Side-chain swaps in a minibinder against a DUF1934 protein

The binder covered a largely hydrophobic patch of strands and loops, rich in aromatic residues and bordered by a glutamate, on a DUF1934 domain-containing protein from Eubacteriales. All structures and outcomes here were predicted by computation, and no binding was measured.

Target: MKEKRIIKVTGLQKPINEETHEIELVTEGTCYEKNENLYIVYEESEISGMEGTTTTLKLEGEDKVVLSRYGTSASQMVFQESKRVNSFYDTLYGQFKMELITHHLDIQVDQDTKRGHIEIHYDLNITGLMESSNKLKIQLM

Starting binder, 63 residues in four helices: SFEEAWAEIIRMVRDAPPEQRREVLRIARYLKAAGDERGLRRLVRDLADDPDSFDAVRAVFRI

Here is the predicted structure of the unmutated complex.
């Protein structure tokens, strides 16, 4: 049972010693529940720099989000407060090692109405390439 | 070869704007350290095909 929602994605990425990069994407996505987990699916665009990529958020309870991307780029980011997680970032030029730590995770989504917001603050380190401070906010409307 | 791809990247970014040169070299150094010759060859190909590929390369690291 998939439901349509307007999804607003606001992202801030501040690389060390560089200007903050901001995106704001408003798009239609789908939301559904499977095995008591809420799934939010939307298409990225040129606005986010990830045209051709599908993003899936899996909300596990009130304390974990798994963000998966598939398409022109591919990654999986696991967000849990105070957890350091290692993963990979697949690109056209190769696979990079990625490490993240979640400083703040706020999930305020009603499972019945499938409306609310998610806010995530995390640090990202792609070894030898970049380190950044990130904020991601997703609104389900 | 690995050394040929590396030398070609260095030549192509020599006259590039400083920010673009820095970003390409970040990718190239990582691929060299990882021993990823295929990745380096792809990077050479993309830089050679289109001046605008510098922007496309940069965008790959927007996460």
């Amino acid at each position: 049972m998939k439901e349509k929602r307007i999804i607003k994605v606001t992202g801030l990425q501040k690389p060390i010693n560089e200007e903050t990069h901001e995106i704001e994407l408003v798009t239609e996505g789908t939301c559904y529940e499977k095995n008591e987990n809420l799934y939010i699916v939307y298409e990225e665009s040129e606005i986010s720099g990830m045209e051709g990529t599908t993003t899936t958020l899996k909300l596990e309870g009130e304390d974990k989000v798994v963000l998966s991307r598939y398409g022109t780029s591919a990654s999986q980011m696991v967000f849990q407060e105070s957890k350091r997680v290692n993963s990979f970032y697949d690109t056209l030029y190769g696979q990079f090692k990625m490490e993240l730590i979640t400083h703040h995770l706020d999930i305020q989504v009603d499972q019945d109405t499938k409306r609310g917001h998610i806010e995530i603050h995390y640090d990202l380190n792609i070894t030898g390439l970049m380190e950044s401070s990130n904020k991601l906010k997703i609104q389900l409307m | 070869s690995f050394e040929e791809a590396w030398a070609e990247i260095i030549r192509m970014v020599r006259d590039a704007p400083p920010e673009q040169r820095r970003e390409v070299l970040r990718i190239a150094r990582y691929l060299k350290a990882a021993g990823d010759e295929r990745g380096l060859r792809r990077l050479v190909r993309d830089l050679a095909d289109d001046p605008d590929s510098f922007d496309a390369v940069r965008a790959v690291f927007r996460i």

Each design was made from the template, the best design up to that point, and compared with it. Swaps were always in the binder.

The first design put valine in place of Arg26, methionine in place of Val60 and tyrosine in place of Arg62. Arg26 had formed a salt bridge with target Glu18, Val60 had contacted target Tyr89, Thr91 and Tyr93, and Arg62 had lain against target His21. The design ranked worse. It could not be placed reliably on the target, leaving the cause open.

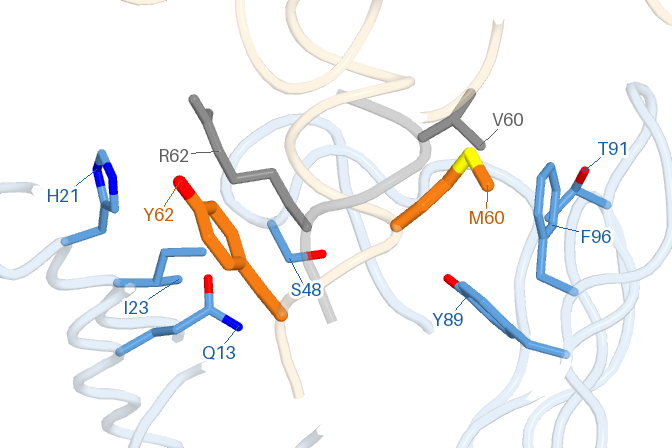
The Arg62 to tyrosine and Val60 to methionine swaps near target His21, Tyr89 and Thr91, with old side chains gray, new ones orange and target residues blue. Each close-up shows one of several predicted models, with close polar atoms joined by dashes; the description keeps to bonds found in a majority of the models.

Methionine in place of Leu31, isoleucine in place of Arg42 and glutamine in place of Leu43 altered residues that all touched target Tyr93. This was computed to be strongly unfavorable. No dependable binding mode emerged, perhaps because the pocket around that ring was disrupted.

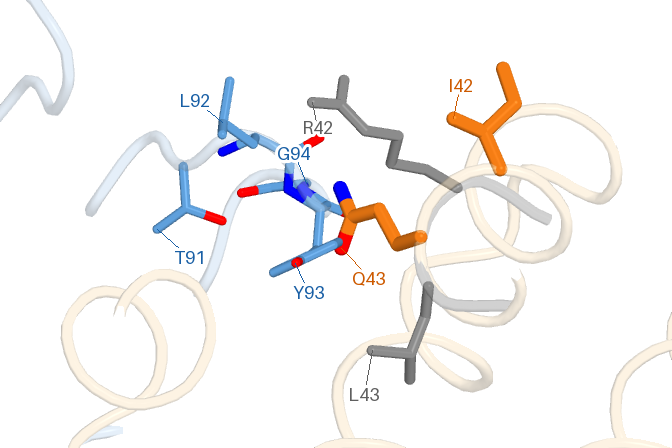
Isoleucine 42 and glutamine 43, laid onto the template's pose, with target Leu92 and Tyr93.

Next came tyrosine in place of both Asp46 and Arg62, with valine in place of Ile63. Asp46 had hydrogen-bonded to target Tyr93, Arg62 had met His21, and Ile63 had rested on target Met77, Tyr89, Leu124 and Ile126. A much weaker binder was expected. Its position was uncertain, and no single swap could be blamed.

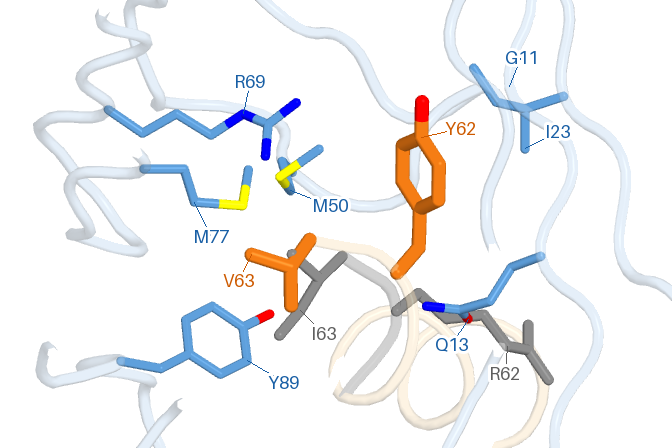
Valine 63 and tyrosine 62 with target Gln13, Met77 and Tyr89.

Lysine in place of Glu23 reversed a charge in helix 2 that had no steady target contact. The design ranked better and became the template. The lysine made no lasting contact either, but binder Arg26 gained a hydrogen bond to the backbone of target Leu129, while binder Val57 left Tyr93. Less negative charge near target Glu18 may have been the benefit.

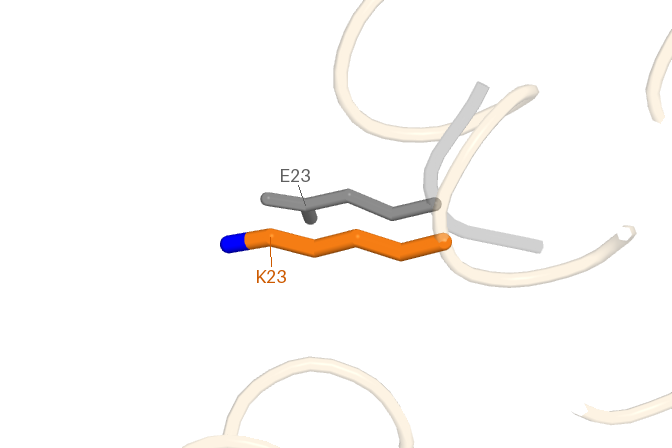
The Glu23 to lysine swap, with no target residue close enough to draw.

Proline in place of Val60, alanine in place of Phe61 and tyrosine in place of Arg62 changed a stretch that touched target Tyr89, Thr91, Tyr93, Leu129, Met130 and His21. The set was expected to hurt greatly. No convincing complex was predicted; proline may have distorted helix 4, and alanine removed a large hydrophobic surface.

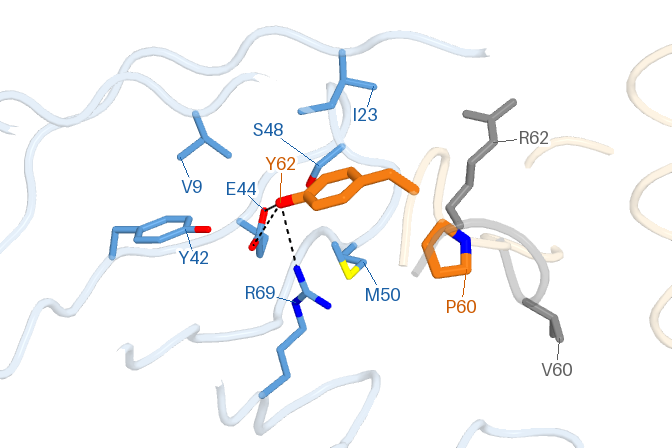
Tyrosine 62 and proline 60 with target Ser48, Met50 and Arg69.

Arginine in place of Ala33, which lacked a steady target contact, was computed to be about neutral. The arginine found no partner either and was not kept.

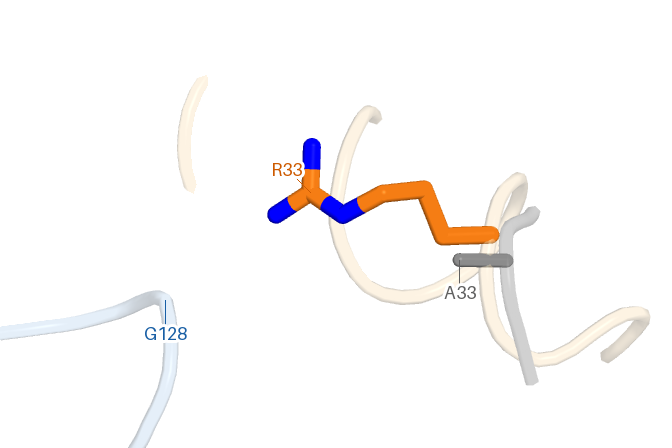
The Ala33 to arginine swap near target Gly128.

Another design combined asparagine in place of Asp36, which grazed target Tyr93 and Gly94, with valine in place of Ile63, then against target Tyr89, Met98 and Ile126. The pair was expected to enhance affinity, and both were carried forward. Asn36 hydrogen-bonded to the Tyr93 backbone, plausibly because an amide can donate a hydrogen bond where a carboxylate cannot. Val63 lay against Tyr89, Leu124 and Ile126. Their contributions were not separated.

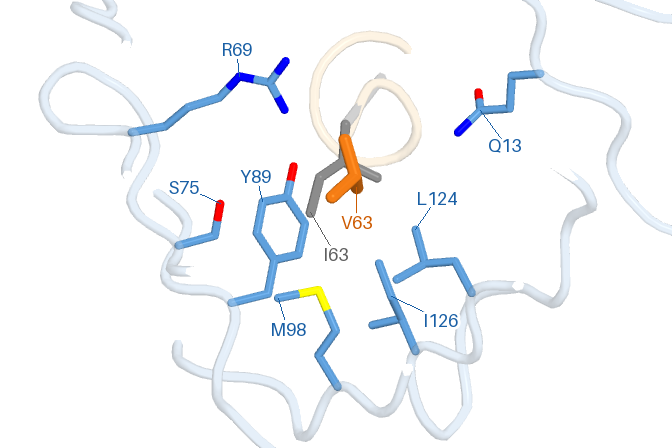
The Ile63 to valine swap among target Tyr89, Met98, Leu124 and Ile126.

Asparagine in place of Leu43 changed a single hydrophobic neighbor of target Tyr93. The design ranked far worse and had no reliable placement. A small polar side chain probably could neither cushion the ring nor support the binder's helical core.

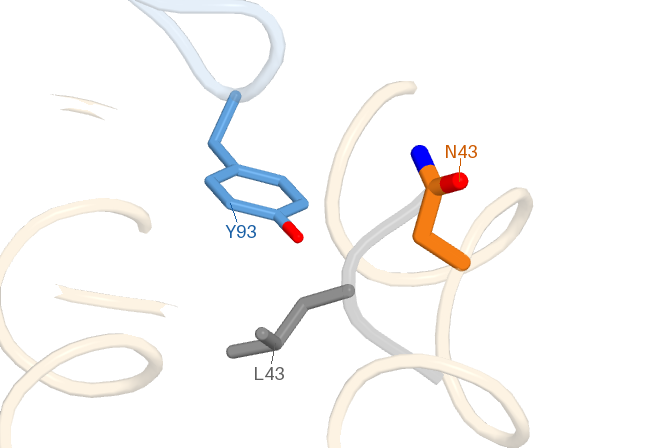
Asparagine 43, laid onto the template's pose, beside target Tyr93.

Phenylalanine in place of Lys23, which brushed target Glu18, came with aspartate in place of Arg62, which hydrogen-bonded to target His21 and touched Gly49. Together they were expected to reduce affinity sharply. Phe23 reached target Leu129, but Asp62 only skimmed target Gln13 and Met130, and binder Arg26 lost its bonds to Glu18 and Leu129. New hydrophobic contacts apparently did not repay the polar ones lost.

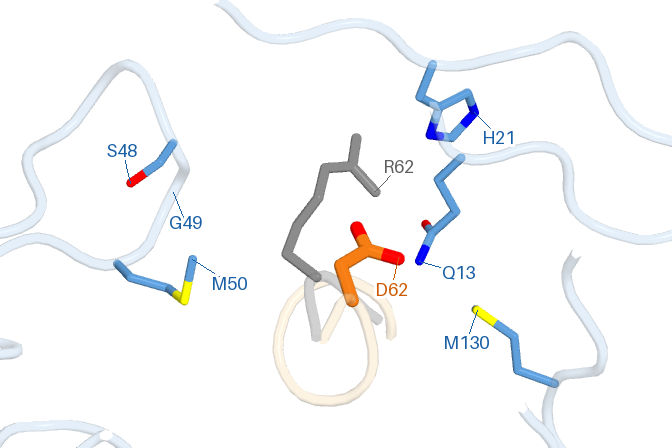
The Arg62 to aspartate swap near target Gln13, His21 and Met130.

Tyrosine in place of Arg26 replaced a residue bonded to both target Glu18 and the Leu129 backbone. The swap was computed to be highly unfavorable. The ring still touched Leu129 but made neither bond, a likely reason for the decline, and binder Ile27 lost contact with Tyr93.

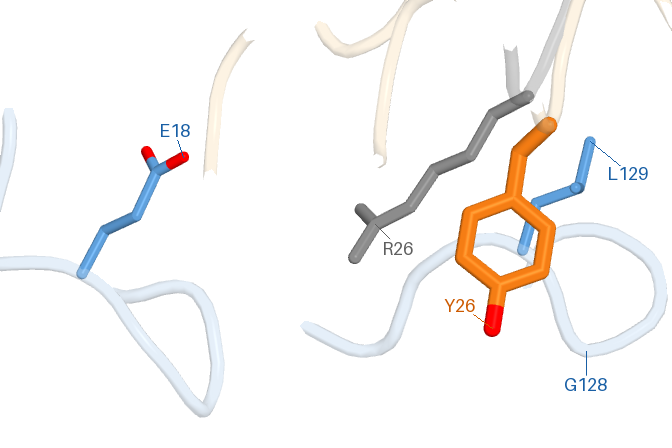
The Arg26 to tyrosine swap with target Glu18, Gly128 and Leu129.

Asparagine in place of Glu19, tryptophan in place of Leu43 and methionine in place of Ala59 were tried together. Glu19 had sat near the like-charged target Glu18, Leu43 had touched Tyr93, and Ala59 had grazed target Gly49 and Tyr89. This design ranked much worse. Asn19 had no steady contact, while Trp43 and Met59 both met Tyr93. Binder Lys23 took over the Glu18 salt bridge, Arg26 shifted its hydrogen bond from Leu129 to Gly128, and Ile27 left Tyr93. Added bulk around the ring may have displaced helix 2.

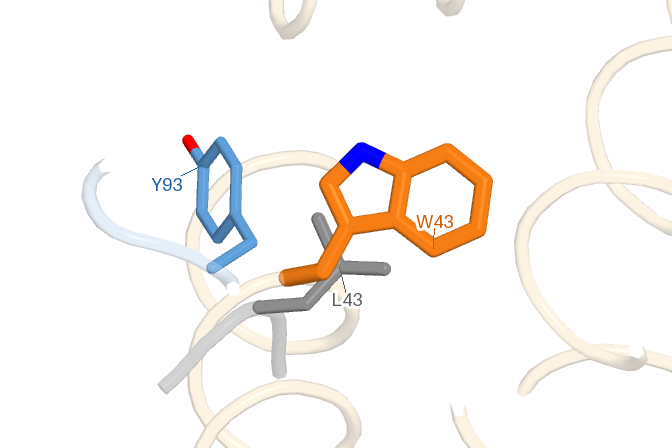
The Leu43 to tryptophan swap beside target Tyr93.

Tyrosine in place of Arg26, the partner of target Glu18 and Leu129, was then joined by valine in place of Ile27 and methionine in place of Leu31, both neighbors of Tyr93. The result was expected to be a far weaker binder. Its placement was unresolved, and the tyrosine alone could have accounted for the decline.

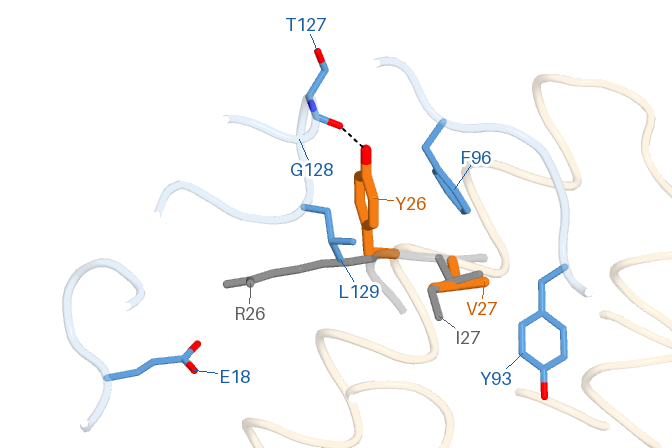
Tyrosine 26 and valine 27 with target Glu18, Tyr93, Phe96 and Leu129.

Glutamine in place of Leu31 accompanied alanine in place of both Val60 and Val63. Leu31 had touched target Tyr93, and the valines had covered Tyr89, Thr91, Tyr93, Leu124, Ile126 and Leu129. The combination was expected to hurt. Gln31 gained a hydrogen bond to the target Gln95 backbone, and Ala63 a backbone bond to target Arg69, but the alanines reached only Tyr89 and Thr91 otherwise. Lost hydrophobic coverage probably outweighed these gains.

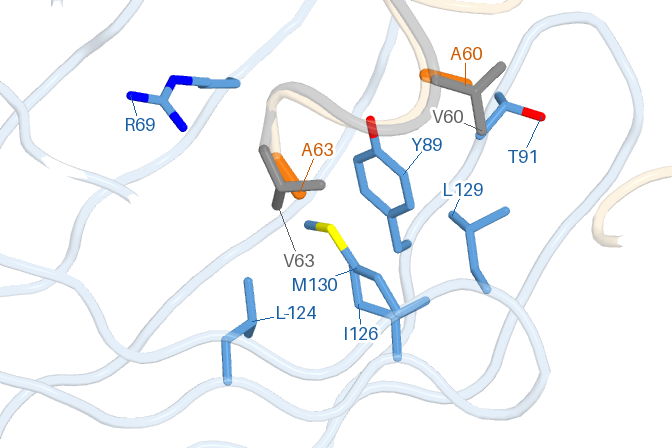
The Val63 and Val60 to alanine swaps with target Tyr89, Thr91, Leu124 and Ile126.

Isoleucine in place of Lys23, at the fringe of target Glu18, was paired with asparagine in place of Asp46, which hydrogen-bonded to Tyr93. The pair was computed to be very unfavorable. With no trustworthy complex, the lost positive charge could not be distinguished from a possibly weakened bond to the tyrosine.

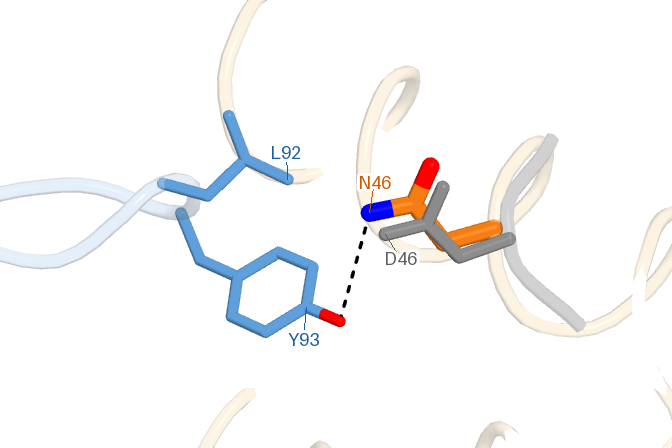
The Asp46 to asparagine swap near target Leu92 and Tyr93.

Helix 2 next received glutamine in place of Arg26, leucine in place of Ile27 and alanine in place of Tyr30. The old residues had engaged target Glu18 and Leu129, Tyr93, and Phe96 and Thr127, respectively. The design was expected to be a stronger binder and became the template. Gln26 kept the hydrogen bond to the Leu129 backbone, which tyrosine had lost, while binder Arg22 and Lys23 formed salt bridges with Glu18. Leu27 and Leu31 reached Phe96 as well as Tyr93, and Ala30 fitted against Phe96, Gly128 and Leu129. Smaller side chains may have let the helix settle closer, although no swap was tested alone.

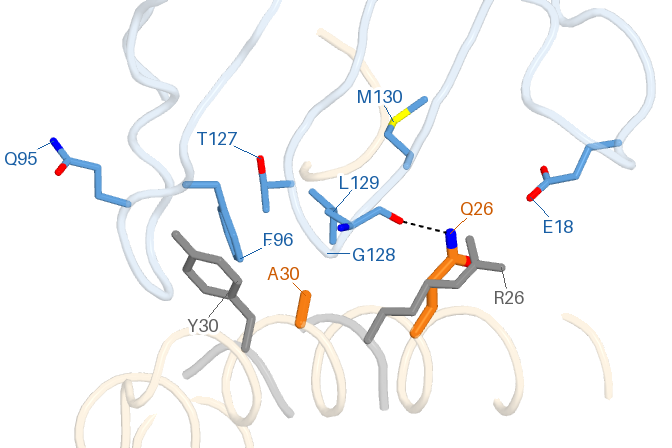
Alanine 30 and glutamine 26 with target Glu18, Phe96, Gly128 and Leu129.

Aspartate in place of Val63 put a charged side chain where valine had touched target Tyr89, Leu124 and Ile126. It was expected to reduce affinity greatly. Asp63 bonded to target Gln13 and, through its backbone, to Arg69, but no longer touched Tyr89 or Ile126. A carboxylate probably suited this hydrophobic site poorly.

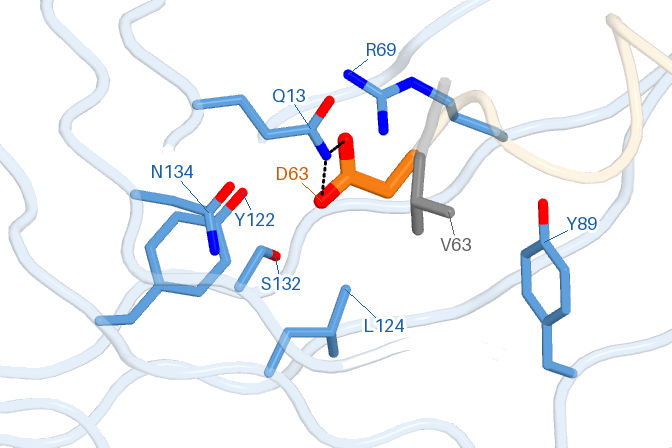
The Val63 to aspartate swap with target Gln13, Arg69, Tyr89 and Leu124.

The best design carried Lys23, Gln26, Leu27, Ala30, Asn36 and Val63. It ranked far better than the starting binder, with a confidently predicted interface.

Final binder: SFEEAWAEIIRMVRDAPPEQRRKVLQLARALKAAGNERGLRRLVRDLADDPDSFDAVRAVFRV

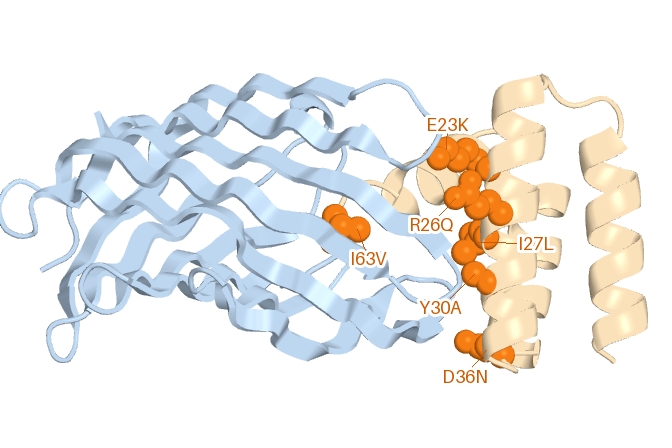
The final complex, with the target pale blue, the binder pale orange and side chains differing from the start as orange spheres.

Overall, the predictions favored enclosing target Tyr93 with binder leucines at 27, 31 and 43, with hydrogen bonds from Asp46 and Asn36. Along helix 2 they favored positive charge at 22 and 23 toward target Glu18, a flexible hydrogen-bond donor at 26 for the Leu129 backbone and, in that setting, a small residue at 30 beside Phe96. At the C-terminus they favored hydrophobic side chains at 60, 61 and 63 over target Tyr89, Leu124, Ile126, Leu129 and Met130, with Arg62 by His21. The clearest things to avoid were tyrosine at 26, asparagine at 43 and aspartate at 63, each strongly disfavored on its own. Designs that replaced Val60 or Arg62 also ranked worse, though always alongside other swaps.